Substitutions in a minibinder against an integrase catalytic domain-containing protein

The target was an integrase catalytic domain-containing protein from Lactobacillaceae.

Target sequence: MTTQLAFENKLSFKAGLKRVTDTTEVLYGIDQVKKARVHVVLDLYGRYALSYNISPTETAVSAIEVFKRAFKVEPDAHPLIHTDRGSAYCSMAFNDYLADQNCVHSMSHPGHPWENSPMERWWNDFKLIWLAKRSRPKTLTELEQSVKGAIKYFNTQRAYTSKNGLTAEKFRAQAA

Starting binder sequence: MDVDLEGIRITVEVDRARGLVTFRFRGDTYVPRLPEGVRGPDSGATDAEVRAEAVARALEIARAVLELER

Structure prediction before any mutation:
């Protein structure tokens, strides 16, 4: 058995270990409206946000960075990573990085945005529950604090009926 | 190019110029990593060698995905 076949015979997708990532545009600033890209990595088991990154644009570097942060939280995970077909996710740099982390990358079909539905649901909650009840952040630092607060709220404070009244954090802990 | 796994069609596409290989499996597109000796636009691998590795990686990943669903 070659080195690559031995590696792939040991390739493991643990049941339910699937993650998604995407970006959304968020506005900040006082007089002149500015735009930032917020990246999030979700663990689909519980829709738990593992990490975020904020960048001015969506690049392979910024997409890799959010995963570097996710792997600091869970360094032994080798998940299936699902994305849309954004140019950053199609890049050789991004795909080489994920392969180096022993992950498999899947992408949505062209024109099938519903295939990333758990991520879209998280963005909707973020925008409609969190952002909509707050004024626009004045600075990038305030935006980052708002994103941190939202992740803490959705991970550890909001209870979900679909999780038997548990938070996302407690729901994930049951699988451990 | 198409291959079969348990009655399911897998379509493999190879872009030698970009060094990008993808395959489609049940509506999803996957990006496998090929061995160093056959990946990248400047490898010395033949088209047949690249294609054979692409198919092998596609079958291994598709099998792993099926195991995740059991």
């Amino acid at each position: 058995m070659t080195t690559q076949l031995a590696f792939e015979n040991k390739l493991s997708f643990k049941a339910g270990l699937k993650r998604v990532t995407d970006t959304t545009e968020v506005l900040y600033g006082i007089d002149q409206v500015k735009k930032a890209r917020v990246h999030v990595v979700l663990d689909l088991y519980g829709r738990y946000a593992l990490s975020y990154n904020i960048s001015p644009t969506e690049t392979a570097v910024s997409a890799i960075e959010v995963f570097k942060r996710a792997f600091k939280v869970e360094p032994d995970a080798h998940p299936l990573i699902h994305t849309d077909r954004g140019s950053a996710y199609c890049s050789m740099a991004f795909n080489d990085y994920l392969a180096d982390q022993n992950c498999v990358h899947s992408m949505s079909h062209p024109g099938h945005p519903w295939e990333n539905s758990p991520m879209e649901r998280w963005w909707n909650d973020f925008k409609l529950i969190w952002l909509a009840k707050r004024s626009r952040p004045k600075t990038l630092t305030e935006l980052e604090q708002s994103v941190k607060g939202a992740i803490k709220y959705f991970n550890t404070q909001r209870a979900y009926t679909s999780k038997n009244g548990l938070t996302a954090e407690k729901f994930r802990a049951q699988a451990a | 190019m198409d291959v079969d796994l348990e009655g399911i069609r897998i379509t493999v596409e190879v872009d030698r110029a970009r060094g990008l290989v993808t395959f489609r499996f049940r509506g999803d597109t996957y990006v496998p990593r090929l061995p160093e000796g056959v990946r990248g636009p400047d490898s010395g691998a033949t088209d047949a060698e690249v294609r054979a590795e692409a198919v092998a990686r596609a079958l291994e990943i598709a099998r792993a995905v099926l195991e995740l669903e059991r």

However plausible they seem, all structures and binding effects described here were predicted by computation, not measured.

1. The starting binder, the first reference, received Val31 to Asp and Arg39 to Thr. Val31, on strand 4, had packed against target Asn95, His105 and Met107, while loop residue Arg39 formed a salt bridge with target Asp96. The design came out behind in the prediction, with no reliable pose. Burying a carboxylate or losing the salt bridge could have been responsible.

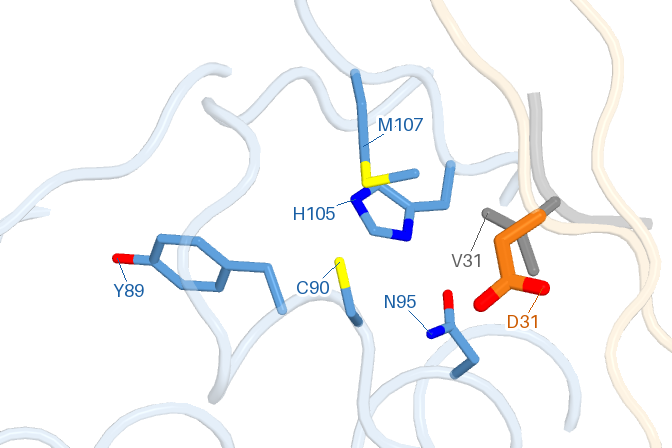
Val31 to Asp overlaid on the reference pose, with the old side chain gray, the new one orange and target residues, including Asn95, His105 and Met107, blue. Throughout, dashed lines are the polar contacts of just the one model drawn; the discussion ignores those that don't recur across predictions.

2. Gly27 to Asn was paired with Ala64 to Glu. The loop glycine's backbone had hydrogen-bonded to target His109, and Ala64, on the binder's helix, had grazed target Phe13. The predicted effect was about neutral, so the reference stayed. In a shifted pose, Asn27 brushed target Met1 and His109, and Glu64 brushed target Val104, contacts perhaps too light to matter.

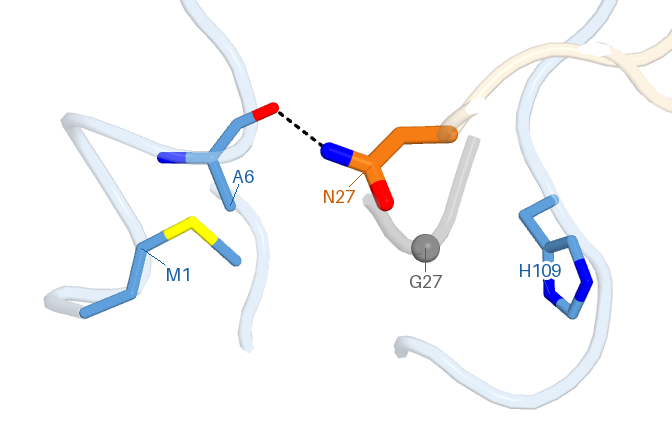
Gly27 to Asn, with target Met1, Ala6 and His109.

3. This design combined Leu20 to Lys, on strand 3, with Leu34 to Glu, in a loop. Leu20 had just reached target Cys90, and Leu34 had no lasting target contact. The calculation disfavored the pair and could not place the binder confidently. Such sparse contacts did not explain the result.

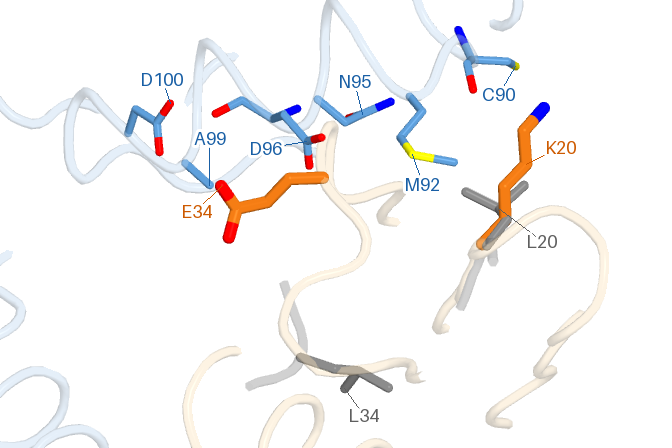
Leu20 to Lys and Leu34 to Glu overlaid on the reference pose, with target Cys90, Met92 and Asp96.

4. Val31 to Glu came with Leu68 to Lys. The valine had sat against target Asn95, His105 and Met107, and the helical leucine against target Phe13. The predicted effect was negative, and no dependable pose emerged. Both substitutions put charge where a nonpolar side chain had packed, so either may have been costly.

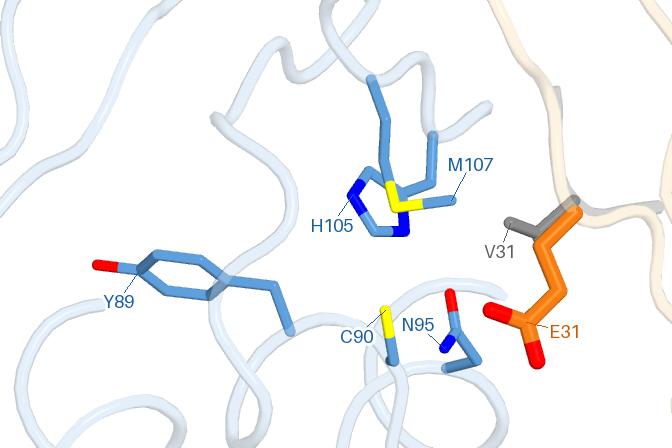
Val31 to Glu overlaid on the reference pose, with target Asn95, His105 and Met107.

5. The same two packing residues were changed again, Val31 to His and Leu68 to Glu. This design fell behind the reference in the prediction, its placement uncertain. A polar ring might have fitted poorly beside target Met107, or a carboxylate beside target Phe13.

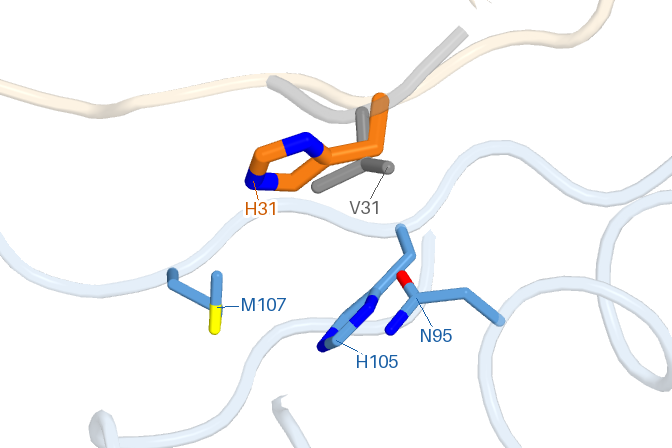
Val31 to His, with target Asn95, His105 and Met107.

6. Arg33 to Met altered a strand 4 residue that had packed against Ala99 and formed a salt bridge with Asp100, both on a target helix. The substitution was disfavored by the calculation, which gave no trustworthy pose. Methionine is long but uncharged, so losing the salt bridge without a replacement was a plausible cause.

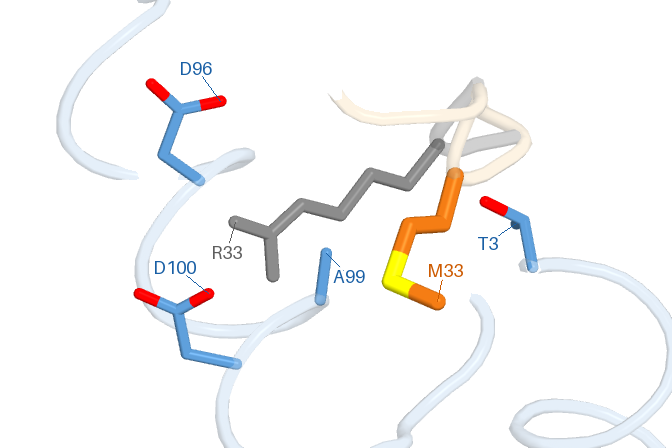
Arg33 to Met, with target Asp96, Ala99 and Asp100.

7. Ile61 to Val shortened a helix side chain that had rested on target Val104. The design came out ahead in the prediction and became the reference. Val61 kept that contact as the pose shifted. Binder Arg24 gained a hydrogen bond to target His109, and binder Glu69 packed against target Lys10 and Leu11. Removing one carbon may have let the helix settle more comfortably.

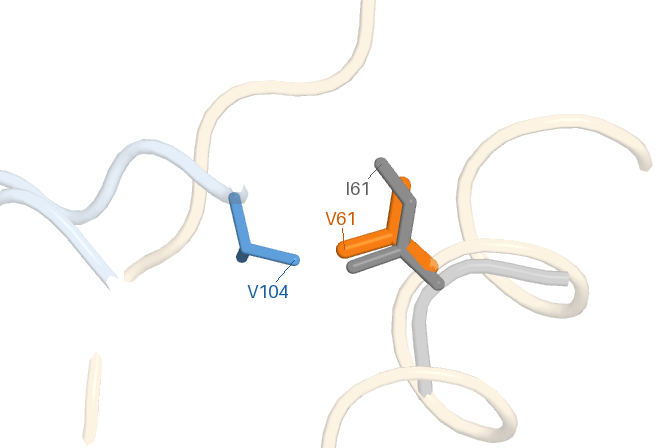
Ile61 to Val beside target Val104, with the earlier binder overlaid on the new pose.

8. Leu20 to Trp was combined with Tyr30 to Leu. In the reference, Leu20 lay against target Cys90, and Tyr30, on strand 4, covered target Leu80, Val104 and Ser106. The predicted effect was strongly negative, with no credible pose. Tryptophan may have been too bulky, or leucine unable to replace a broad ring across the target's strands.

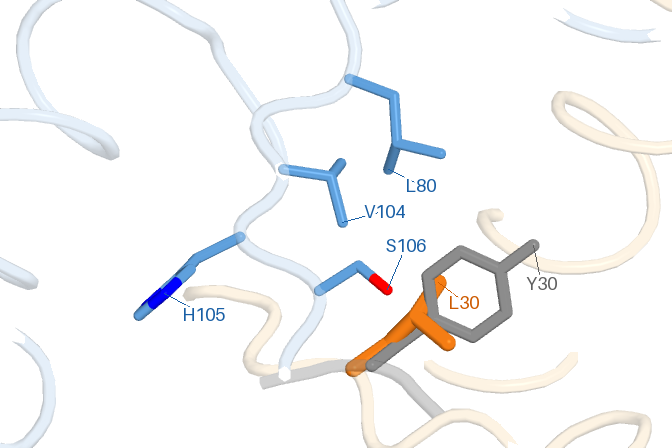
Tyr30 to Leu, with target Leu80, Val104 and Ser106.

9. Leu68 to Met changed a helix residue that by then only skimmed target Leu11, His78 and Val104. The calculation favored it, and it was carried forward. Met68 packed against target Leu80, although binder Arg24 lost its hydrogen bond to target His109. The flexible, unbranched side chain probably reached nonpolar surface more easily in this pose.

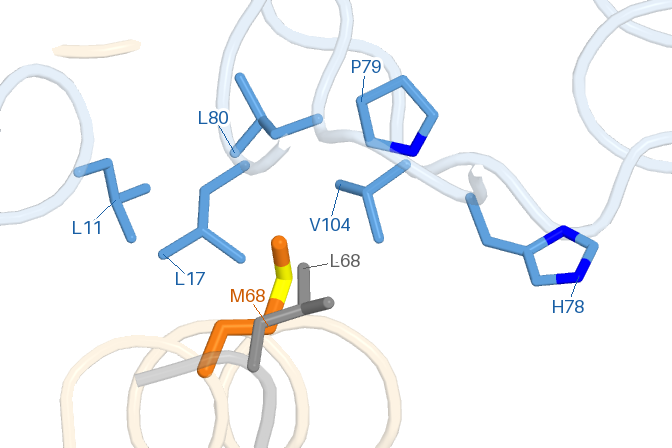
Leu68 to Met, with target Leu11, His78, Leu80 and Val104.

10. Val31 to Phe enlarged the side chain lying against target Asn95, His105 and Met107. The design came out far behind in the prediction. Phe31 retained the backbone hydrogen bond to His105 and the packing on Asn95 and Met107, but no longer packed against His105. The pose shifted, and binder Arg39 lost its packing against target Met92. The site apparently needed small size as well as nonpolar character.

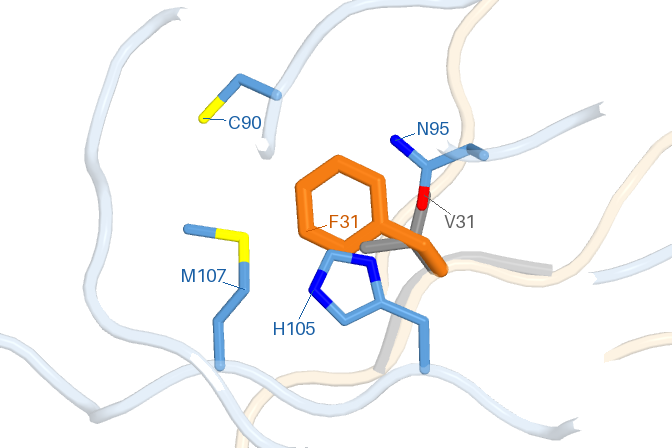
Val31 to Phe, with target Cys90, Asn95, His105 and Met107.

11. Pro32 to Ala, on strand 4, accompanied Glu53 to Ala, on the helix. Neither original residue had touched the target consistently. The predicted effect was large and positive, and both entered the reference. In a shifted pose, Ala32 packed against target Val104, while Ala53 made no steady contact. Binder Arg18 gained packing on target Met92 and a salt bridge to Asp96, and binder Asp28 met target Ser108. Binder Tyr30 lost its packing on Val104, as did Val31 on His105 and Met107. Proline restricts the backbone and lacks an amide hydrogen, so its removal may have relaxed the strand, though neither substitution was tested alone.

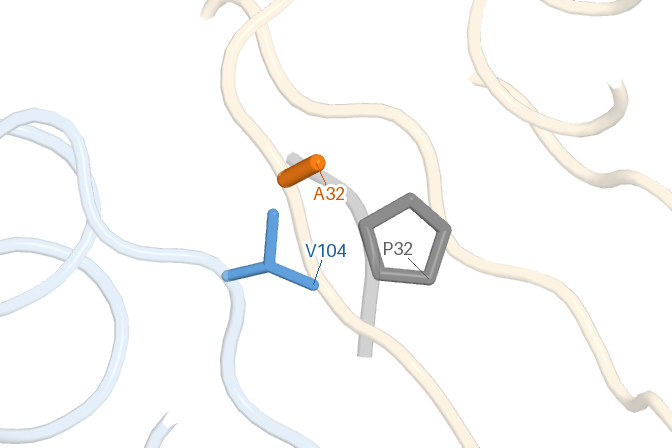
Pro32 to Ala, with target Val104.

12. Arg18 to Glu reversed a charge in a binder loop. The arginine had packed against target Met92, hydrogen-bonded to its backbone and paired with target Asp96. The design came out roughly level in the prediction and was not adopted. Glu18 kept only the packing, and binder Asp28 lost its packing on target Ser108. New contacts may have compensated: binder Leu20 with Met92, Tyr30 with target Val104, and Arg33 with the backbone of Asp96.

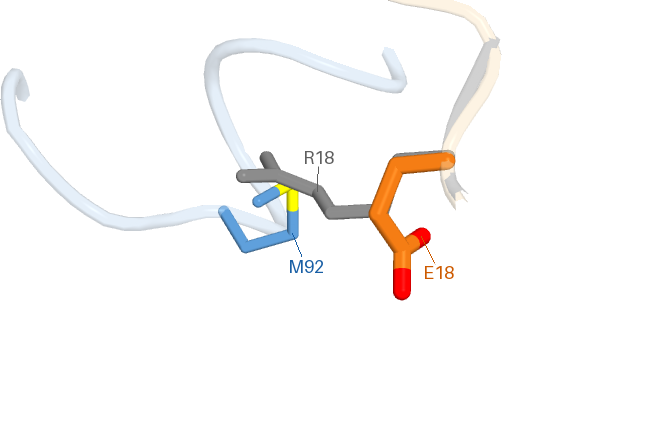
Arg18 to Glu beside target Met92, with the earlier binder overlaid on the new pose.

13. Strand 4 received Asp28 to His and Val31 to His. Asp28 had touched target Ser108 and hydrogen-bonded to His112 and the His109 backbone, close to the target's like-charged Glu115. Val31 had contacted target Asn95 and the His105 backbone. The calculation strongly disfavored this design. His31 kept the valine's contacts, while His28 packed against target His82 and Ser108 and traded the former hydrogen bonds for one to Glu115. That trade, or the larger residue at position 31, could have been the cause.

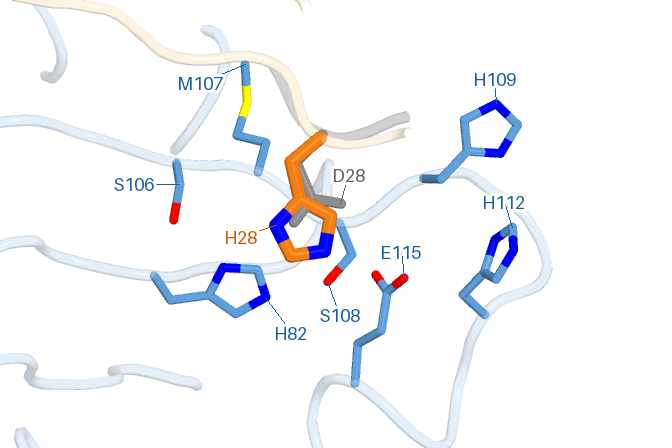
Asp28 to His, with target His82, Ser108, His109, His112 and Glu115.

14. Val31 to Glu was joined by Arg33 to Val. Val31 had engaged target Asn95 and His105, and Arg33 target Ala99 and Asp100. The prediction put the design far behind, without a reliable pose. Adding a negative charge and removing a positive one probably suited the target's acidic helix poorly.

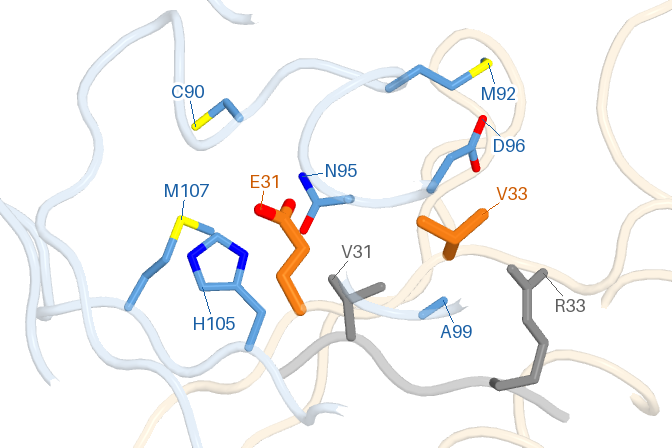
Val31 to Glu and Arg33 to Val, with target Asn95, Asp96, Ala99 and His105.

15. Thr29 to Val and Arg33 to Pro both lay on strand 4. Thr29 had hydrogen-bonded to target Arg85 and held target Met107 through packing and backbone pairing. Arg33 had touched target Ala99 and bridged to Asp100. The predicted effect was positive, making this the reference. Val29 kept both Met107 interactions but lost the Arg85 bond, and Pro33 rested on Ala99. As the pose shifted, binder Arg39 took over the Asp100 salt bridge. That handover, or valine's preference for strands, may have helped.

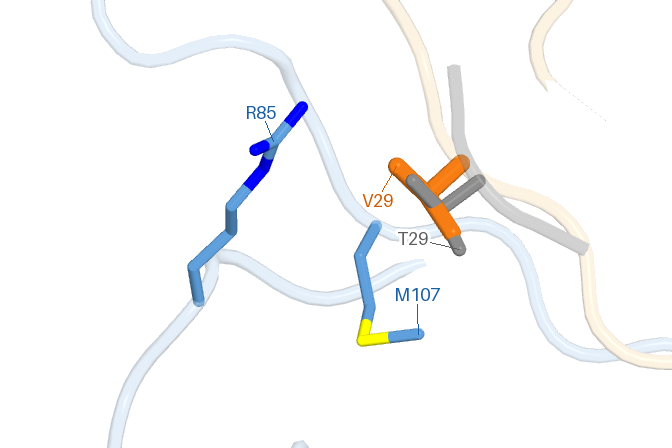
Thr29 to Val, with target Arg85 and Met107.

16. The helix received Ala64 to Leu and Met68 to Val. Ala64 had lacked a steady partner, whereas Met68 lay against target Phe13 and Leu17. The calculation showed no clear preference, and the reference stood. With a shift in pose, Leu64 reached Phe13 and Val68 met target Ala15, suggesting that nonpolar packing had simply been redistributed.

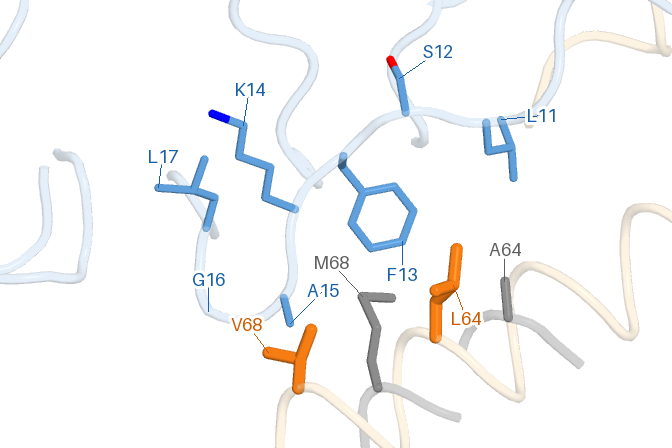
Ala64 to Leu and Met68 to Val, with target Phe13, Ala15 and Leu17.

17. Arg26 to Met replaced a loop residue in only glancing contact with target His112. It was strongly disfavored by the calculation. The binder adopted a different pose, in which Met26 had no consistent target contact. So light an original contact did not explain so large an effect.

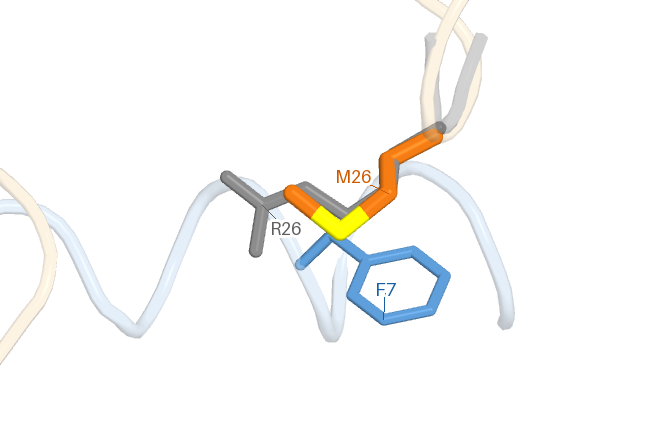
Arg26 to Met, with target Phe7 and the earlier binder overlaid on the new pose.

Design 15 was the best overall, with a confidently modelled interface, and came out far ahead of the start in the prediction. It carried Thr29 to Val, Pro32 to Ala, Arg33 to Pro, Glu53 to Ala, Ile61 to Val and Leu68 to Met.

Final binder sequence: MDVDLEGIRITVEVDRARGLVTFRFRGDVYVAPLPEGVRGPDSGATDAEVRAAAVARALEVARAVLEMER

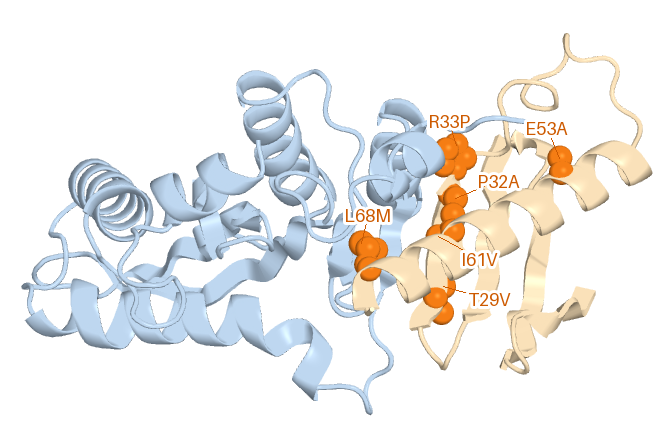
The final complex, with the target pale blue, the binder pale orange and side chains that differ from the start as orange spheres.

The predictions favored a binder strand paired with the target's strand, with Val29 and Val31 making backbone hydrogen bonds to target Met107 and His105. Along it, the best design placed aromatic Tyr30 on target Leu80 and Ser106, compact Ala32 and Pro33 on target Val104 and Ala99, and hydrogen-bonding Asp28 at target His109 and His112. On the binder's helix, nonpolar packing was favored, with short Val61 against target Leu5 and Val104 and flexible Met68 against target Phe13 and Leu17. Binder Arg18 and Arg39 complemented target Asp96 and Asp100, although the charge at position 18 appeared dispensable.

The calculation disfavored every design with a charged or larger residue at binder position 31, though only phenylalanine was tested alone. It also argued against methionine at positions 26 and 33 and, less certainly because the substitutions came in pairs, against replacing Leu20, Asp28 or Tyr30 or putting a charge at position 34 or 68.